# An antibody Fv against the KH domain of CBG24701

The target is the KH domain of CBG24701, an ankyrin repeat and KH domain-containing protein from Caenorhabditis briggsae. Its site combines helical residues, including Lys11, Arg15, Asn23, Ala26, Val27 and Ile65, with loop residues such as Lys19 and Lys44. All structures and binding effects described here are computed, and none has been measured.

Target sequence: VKAYEFTVPGKIVSRVIGKSGSNINAVREATLAQIEIDKLCGSKEDDRHITVRGSADVVSMAVNII

Starting Fv: VH: QVQLQESGPGLVKPSETLSLTCTVSGGSISEGYYEWGWIRQPPGKGLEWIGSILDDEDTFYNPSLKSRVTISVDTSKNQFSLKMNSMTAADTAVYYCAREVNFLLRVPILGLILYVDYWGQGTLVTVSS VL: QSALTQPPSVSGAPGQRVAISCTGSSANIGLVRFVHWYQQLPRTAPKLLIYGNNKRPSGVPDRFSGSQSGTSASLVITGLQPEDEADYFCQSSDFRRLISVFGTGTKVTVL

Predicted complex (target, then binder):
């Protein structure tokens, strides 16, 4: 199992998640990756951490979509 | 069928603020997952994306225009709006409102995409003394 | 910020095949992974023609097709008709950079 952590600007997090999680859930379903986005702490514009877990292929696929 | 209609003044003086409204009919701004955008086209030239807004008021702006652009939404009126400060002759263009679709494309390549599925008819804004 | 590059014009006789390229610059090469195409008839708003490289929305004839390879995308019109005379724009978006980039536009002339 591989884990990959990276940050994204807070502004793009809403696009990545989508309405009611529609985009991020579609990515989870398509890749079978375990994807976690850290809780909002402070400003909406602050960078957010994303963690992707799975096999090397699963992680690579999910990270490339995101 | 969803339709988009721009409204606002066609003439703006230099240094003043442009204010345009897009009225959405045939569907609700809060229904589904769409981004509601503004795109402009100077006469005889190409298209420039200005920005977009979600129904929860999150906004996305073209970095080159961000300092003078504000996009807003009023879901109770089923409208979204553009304000652009400090207009100059270079801002003379046809302004389009747009509905943008965001989803995960699965085939042939997996990835998140964003494209415009409906355009308004456009309104010419001329910046002149 | 560079636009996507398209030839300024292409032309063909009725029934012929024309192709329009859409190429990223060195600054935006990654943006041409997913490309959308719009048709703009004279004095009208653009209309979606192709999305996701090669998908046709309902109502778009199958003589319009799209493809993507490497650092470029292509729109092909076969069986060229007089009503295809228009401007054609490609587009791509970068979720991570909060931008949407259009191509420079191509005028298709039917001889």
């Amino acid at each position: 199992v591989k884990a990959y952590e990276f940050t994204v600007p807070g502004k793009i997090v809403s696009r990545v998640i989508g309405k009611s999680g529609s985009n991020i859930n579609a990515v989870r379903e398509a890749t079978l990756a375990q994807i976690e986005i850290d809780k909002l702490c402070g400003s909406k514009e602050d960078d957010r951490h994303i963690t992707v877990r799975g096999s090397a292929d699963v992680v690579s696929m999910a990270v490339n979509i995101i | 069928q969803v339709q988009l209609q721009e409204s606002g003044p066609g003439l703006v003086k230099p240094s003043e603020t442009l204010s345009l409204t897009c009225t959405v009919s045939g569907g609700s701004i809060s229904e589904g997952y769409y981004e509601w955008g503004w795109i402009r086209q100077p006469p005889g030239k190409g298209l420039e994306w200005i920005g977009s807004i979600l129904d929860d008021e999150d906004t996305f702006y073209n970095p080159s225009l961000k300092s003078r652009v504000t996009i807003s939404v009023d879901t109770s009126k089923n409208q979204f709006s553009l304000k652009m400060n400090s207009m100059t002759a270079a801002d003379t263009a046809v302004y389009y409102c747009a509905r943008e679709v965001n989803f995960l494309l699965r085939v042939p390549i997996l990835g998140l995409i964003l494209y415009v599925d409906y355009w308004g008819q456009g309104t010419l804004v001329t910046v002149s003394s | 910020q560079s636009a996507l590059t398209q030839p300024p014009s292409v032309s063909g006789a009725p029934g012929q095949r024309v192709a329009i390229s859409c190429t990223g610059s060195s600054a935006n090469i990654g943006l041409v992974r997913f490309v959308h195409w719009y048709q703009q008839l004279p004095r009208t708003a653009p209309k979606l023609l192709i999305y996701g490289n090669n998908k046709r929305p309902s109502g778009v004839p199958d003589r319009f097709s799209g493809s993507q390879s490497g650092t470029s995308a292509s729109l092909v019109i076969t069986g060229l008709q007089p009503e295809d005379e228009a401007d054609y724009f490609c587009q791509s978006s970068d979720f991570r950079r909060l931008i949407s980039v259009f191509g420079t536009g191509t005028k298709v002339t039917v001889l």

Numbering runs sequentially along each chain. Antibody residues are marked HC (heavy chain) or LC (light chain), and unmarked residues belong to the target. Each variant is built on, and compared with, the template, meaning the best design so far.

## The helical surface and the basic face

The first variant changes HC serine 30 to threonine, HC phenylalanine 103 to tyrosine and HC leucine 110 to isoleucine. It is expected to be a weaker binder. In the template, the HC Ser30 backbone hydrogen-bonds to Lys19, HC Phe103 grazes Asn23, and HC Leu110 rests against Ala30, Met61 and Ile65. The variant has no reliable modelled pose, so its contacts cannot explain the loss.

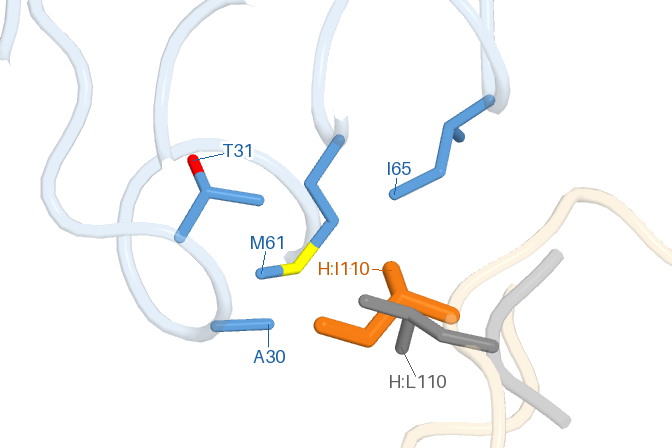
HC leucine 110 to isoleucine near Ala30, Met61 and Ile65, with the old side chain gray, the new one orange and target residues blue. Here and below, any dashes link polar atoms that lie close in one sampled model; only those that persist from model to model count as bonds in the text.

With HC aspartate 58 to phenylalanine, HC phenylalanine 60 to glutamate and LC arginine 96 to methionine, predicted affinity decreases. HC Asp58 hydrogen-bonds to Ser14 and forms a salt bridge with Lys44, which a phenylalanine side chain cannot do. The other swaps replace side chains lying against Lys11 and Arg15, and against Ile12 and Ile66, respectively. The new pose is uncertain, and any swap could be responsible.

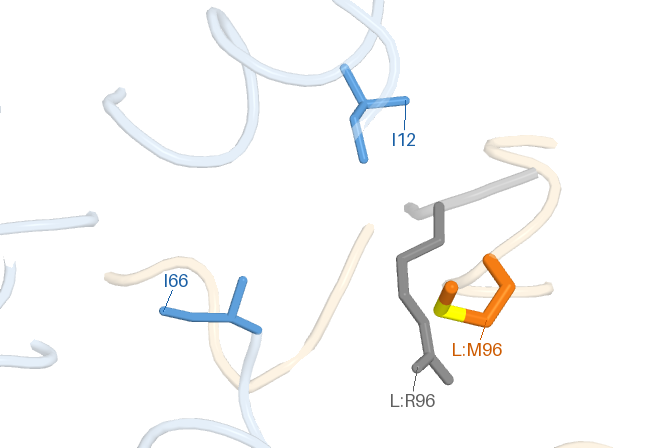
LC arginine 96 to methionine beside Ile12 and Ile66, with the variant overlaid on the template's pose.

Combining HC threonine 59 to alanine, HC asparagine 102 to serine and LC leucine 98 to methionine is predicted to be damaging. The original residues supply a backbone hydrogen bond to Lys11, a hydrogen bond to Asn23, and packing against Lys11 and Ile12, respectively. The shorter serine might fail to reach Asn23, but no dependable pose is available to check this.

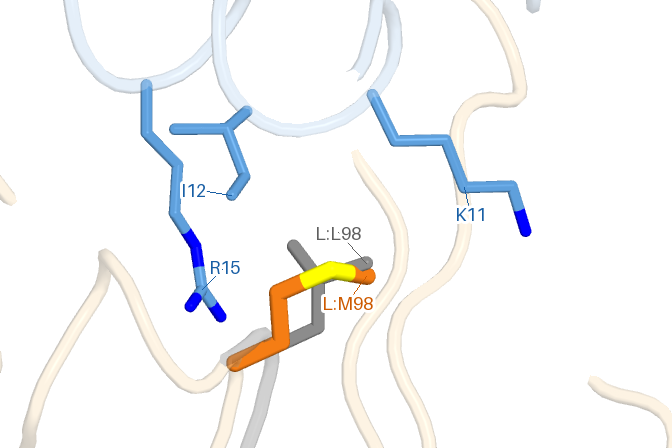
LC leucine 98 to methionine near Lys11, Ile12 and Arg15.

HC phenylalanine 60 to lysine, made alone, is expected to hurt. The template's ring lies against Lys11 and Arg15, whose long side chains offer nonpolar surface as well as charge. Although the variant cannot be placed with confidence, lysine plausibly sacrifices that fit while bringing like charges together.

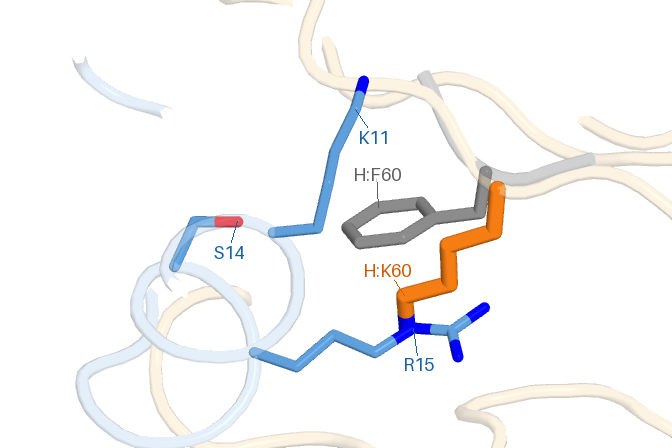
HC phenylalanine 60 to lysine near Lys11, Ser14 and Arg15, superimposed on the template's pose.

## CDR-L2 and the nonpolar contacts

LC proline 57 to alanine is predicted to be tolerated, with no clear change, and the template stays. This CDR-L2 proline makes no lasting contact with the target. Even here the variant's pose is unresolved, so an uncertain pose need not mean that a swap has broken a contact.

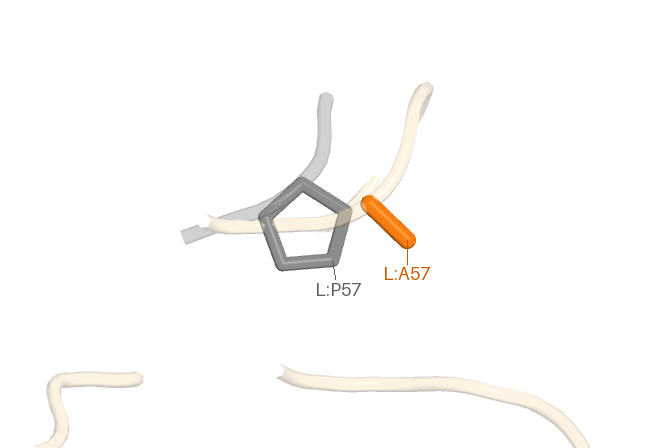
LC proline 57 to alanine, with no target residue close enough to draw.

The next variant takes HC serine 52 to aspartate, HC threonine 59 to aspartate and HC leucine 104 to tyrosine. The modelled interaction gets weaker. In the template, HC Ser52 brushes Arg15, HC Thr59 bonds to Lys11 through its backbone, and HC Leu104 sits against Ala26 and Val27. Tyrosine may fit that helical surface poorly, but with the pose unsettled, the aspartates remain suspects too.

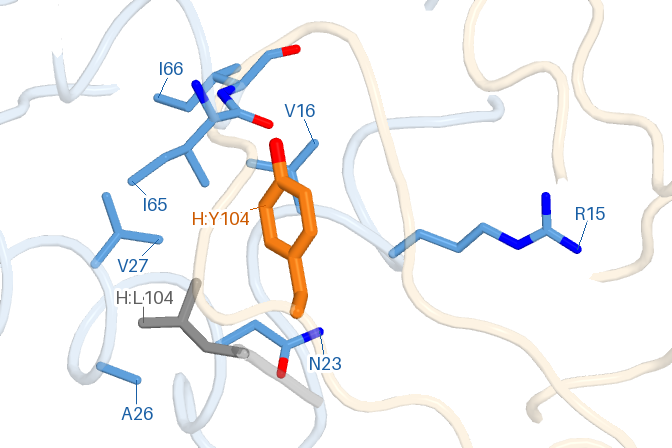
HC leucine 104 to tyrosine near Asn23, Ala26, Val27 and Ile65, overlaid on the template's pose.

Changing HC phenylalanine 60 to tryptophan, HC leucine 110 to methionine and LC arginine 96 to phenylalanine gives a design expected to be a weaker binder. The swaps reshape contacts with Lys11 and Arg15, the patch around Met61, and Ile12 and Ile66. All the new side chains are hydrophobic, yet no convincing pose emerges, and the cause remains open.

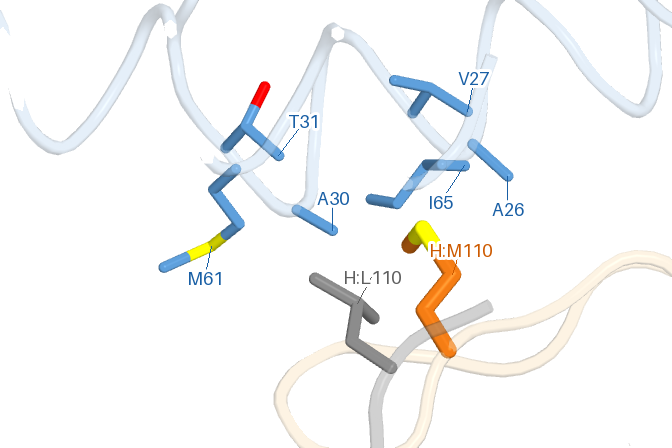
HC leucine 110 to methionine near Val27, Ala30, Met61 and Ile65.

## CDR-L3 beside Lys11 and Arg15

For LC leucine 98 to serine, predicted affinity decreases. Leucine touches Lys11 and Ile12, whereas the serine variant has no trustworthy placement. A short, uncharged side chain probably gives up that contact and offers little in return.

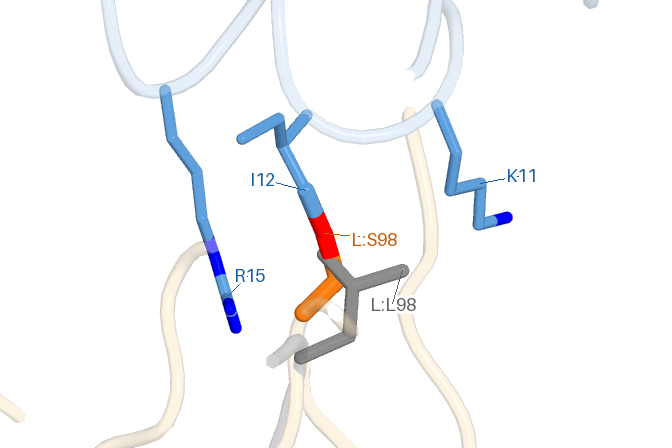
LC leucine 98 to serine beside Lys11, Ile12 and Arg15.

Together, HC phenylalanine 103 to lysine, HC isoleucine 109 to proline and LC leucine 98 to glutamate are predicted to be advantageous, and all enter the template. LC Glu98 trades leucine's packing for light contact with Lys11 and Arg15, where a negative charge may suit. HC residue 103 still only skims Asn23, and HC residue 109 stays clear of the target, though proline could stiffen CDR-H3.

Elsewhere in that loop, HC Arg106 meets Ala26, while HC Leu110 leaves Met61 and HC Leu112 leaves Ile65. No individual swap can take the credit.

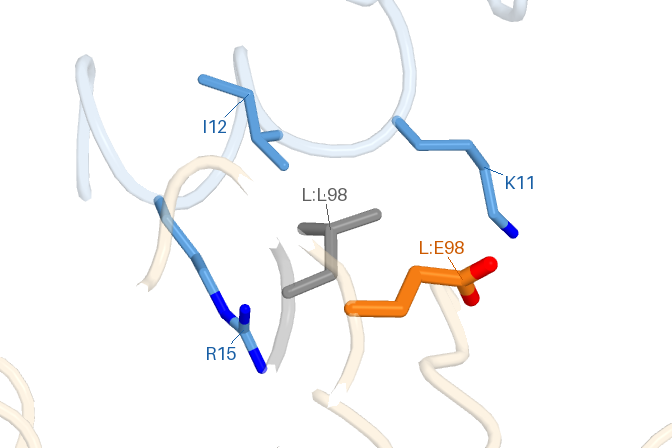
LC leucine 98 to glutamate beside Lys11, Ile12 and Arg15.

The modelled interaction gets weaker with HC serine 30 to isoleucine, HC phenylalanine 60 to alanine and LC phenylalanine 95 to leucine. HC Ile30 keeps the backbone bond to Lys19, but HC Ala60 hardly reaches Arg15. LC Leu95 still touches Arg15, yet loses a backbone hydrogen bond to it and contact with Val16. Removing the aromatic rings around Arg15 is a plausible cause, although HC Tyr33 also shifts from Ser14 and Gly18 toward Ser22.

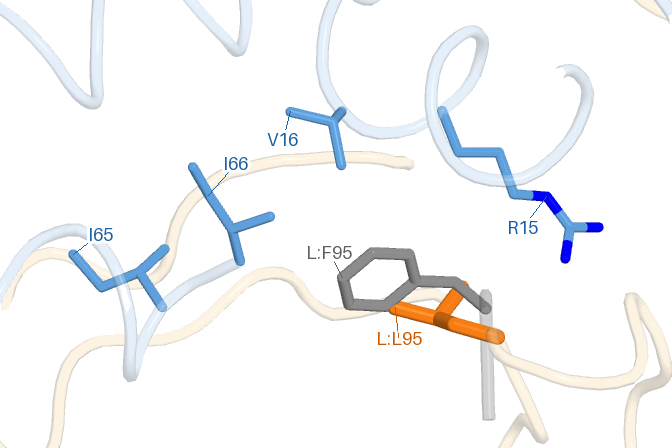
LC phenylalanine 95 to leucine near Arg15, Val16, Ile65 and Ile66.

## The Lys19 loop and the CDR3 loops

A variant with HC serine 30 to aspartate, HC glycine 32 to aspartate and HC aspartate 56 to glutamate is expected to be a stronger binder, and becomes the template. The backbone bonds from HC residues 30 and 32 to Lys19 disappear: HC Asp30 only brushes that lysine, and HC Asp32 settles against Ser22. HC residue 56 has no persistent contact before or after.

HC Tyr33 moves from Ser14, Gly18 and Lys19 to Ser22, while Arg15 gains packing from HC Glu35 and a hydrogen bond from HC Ser52. Added negative charge near Lys19 and better engagement of Arg15 may both contribute, but the swaps are not separated.

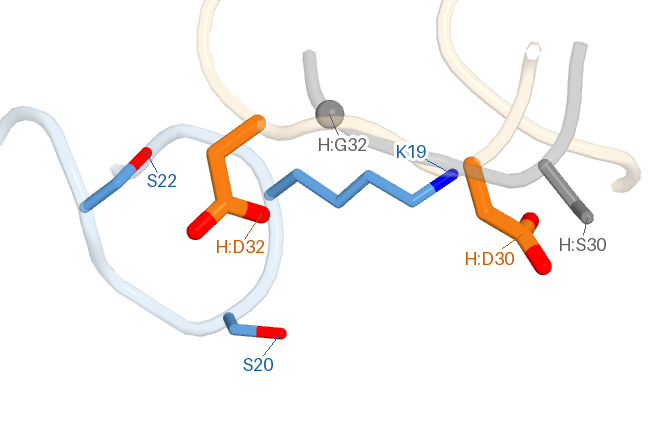
HC glycine 32 to aspartate and HC serine 30 to aspartate near Lys19, Ser20 and Ser22.

LC serine 100 to threonine is expected to help, and is carried forward. Neither residue holds a contact with the target, so the effect is presumably indirect, perhaps through the branched side chain shaping CDR-L3. LC Arg96 gains contact with Pro9, LC Arg97 hydrogen-bonds to the Ile66 backbone, and HC Leu112 reaches Val16. In exchange, LC Phe95 loses its packing against Arg15, and LC Glu98 loses a salt bridge that it makes with Lys11 in the preceding template.

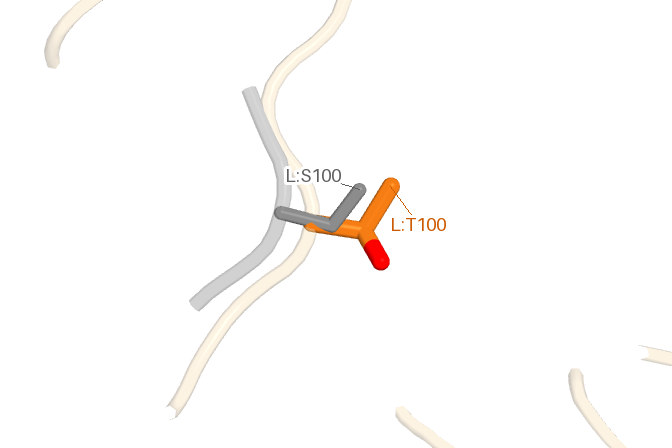
LC serine 100 to threonine, with no target residue within drawing range.

Shortening HC leucine 104 to valine is predicted to be damaging. Leucine spans Ala26, Val27 and Ile65. Valine keeps Ala26 and Ile65 and adds packing and a backbone hydrogen bond with Asn23, but loses Val27. Leucine's reach and shape seem to matter more than the added contacts.

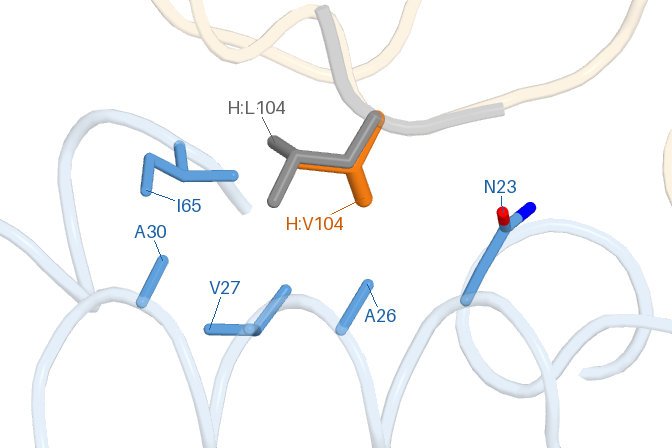
HC leucine 104 to valine near Asn23, Ala26, Val27 and Ile65.

## Around Arg15, Lys44 and Asn23

With HC leucine 114 to isoleucine, LC leucine 31 to alanine and LC lysine 55 to glutamine, predicted affinity is essentially unchanged, and the template is retained. HC Ile114 lies more fully against Arg15 than leucine does, while both LC positions remain out of contact. LC Phe95 regains Arg15, but contacts with Val16 and Pro9 and a backbone bond to Asn23 are lost elsewhere. Gains and losses may cancel.

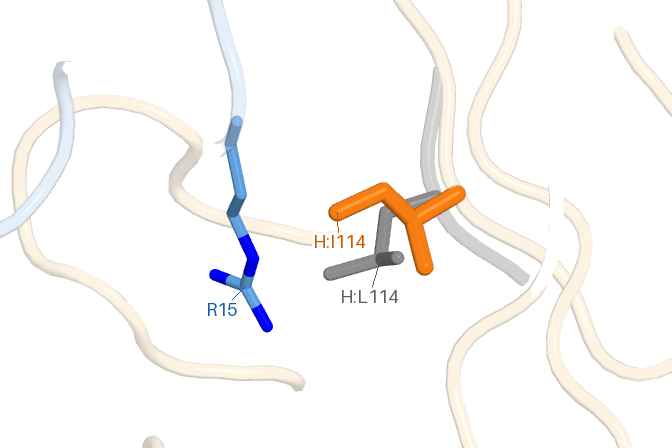
HC leucine 114 to isoleucine beside Arg15.

The combination of HC glutamate 35 to glutamine, HC aspartate 58 to tyrosine and HC phenylalanine 60 to tryptophan is expected to be a much weaker binder. HC Gln35 loses the salt bridge to Arg15 and scarcely touches it. HC Tyr58 lies against Lys11, Ser14 and Lys44 without aspartate's hydrogen bond or salt bridge. HC Trp60 adds contact with Lys11, while HC Ser52 loses its bond to Arg15. Extra aromatic surface apparently cannot replace the charge pairs, though each swap's share is unknown.

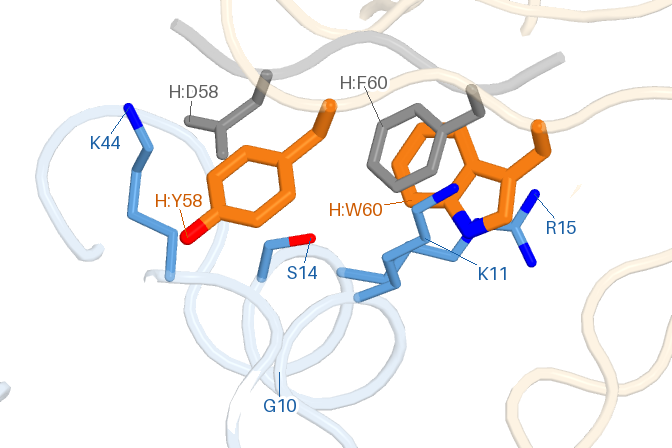
HC aspartate 58 to tyrosine and HC phenylalanine 60 to tryptophan near Lys11, Ser14, Arg15 and Lys44.

For HC aspartate 32 to serine, HC glutamate 57 to proline and HC leucine 112 to phenylalanine, the modelled interaction gets weaker. HC Ser32 exchanges contact with Ser22 for a hydrogen bond to the Lys19 backbone. HC Phe112 keeps Asn23 but trades Val16 for Val27 and Ile65. Proline, which has no backbone NH, loses the bond that HC Glu57 makes to Lys44. Bonds from HC Ser52 to Arg15 and HC Asp58 to Ser14 also vanish, suggesting a disturbed CDR-H2 despite a new salt bridge between HC Asp55 and Lys19.

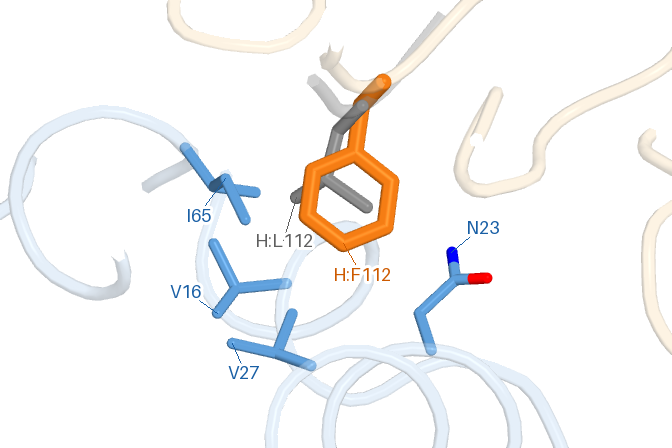
HC leucine 112 to phenylalanine near Val16, Asn23, Val27 and Ile65.

## The complete interface

The best design is the template completed by LC serine 100 to threonine. It also carries HC Asp30, HC Asp32, HC Glu56, HC Lys103, HC Pro109 and LC Glu98. It is expected to be a much stronger binder than the starting Fv, although its modelled interface is only moderately certain.

Final Fv: VH: QVQLQESGPGLVKPSETLSLTCTVSGGSIDEDYYEWGWIRQPPGKGLEWIGSILDEEDTFYNPSLKSRVTISVDTSKNQFSLKMNSMTAADTAVYYCAREVNKLLRVPPLGLILYVDYWGQGTLVTVSS VL: QSALTQPPSVSGAPGQRVAISCTGSSANIGLVRFVHWYQQLPRTAPKLLIYGNNKRPSGVPDRFSGSQSGTSASLVITGLQPEDEADYFCQSSDFRREITVFGTGTKVTVL

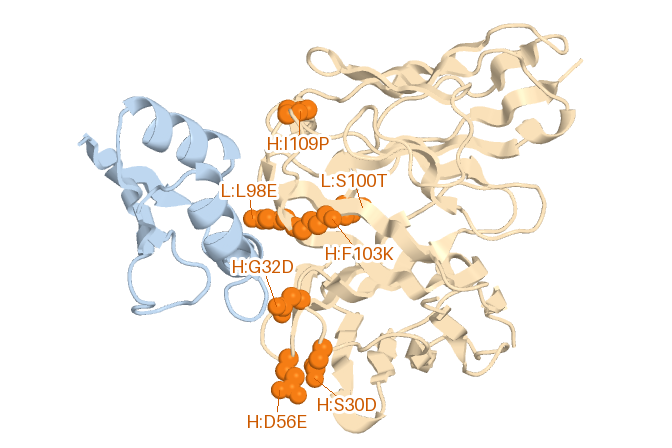
The whole final complex, with the target pale blue, the antibody pale orange and side chains that differ from the start as orange spheres.

## What the predictions favor

The predictions favor acidic partners for the target's basic residues. In the final model, HC Asp30 pairs with Lys19, HC Glu35 with Arg15 and HC Asp58 with Lys44, while LC Glu98 lies against Lys11 and Ile12. Evidence for these positions comes mostly from combined swaps. HC Arg106 and LC Arg96 answer the target's own acids, Glu29 and Asp47.

Shape matters alongside charge. The models favor phenylalanine at HC 60 against Arg15, and leucine at HC 104 across Ala26, Val27 and Ile65, flanked by HC Leu110 and HC Leu112. HC Ser52 and HC Asn102 hydrogen-bond to Arg15 and Asn23, and threonine at LC 100 appears to support its loop indirectly.

The changes to avoid, on these predictions, are lysine at HC 60, valine at HC 104, a small neutral serine at LC 98, and removal of the acids facing Arg15 and Lys44.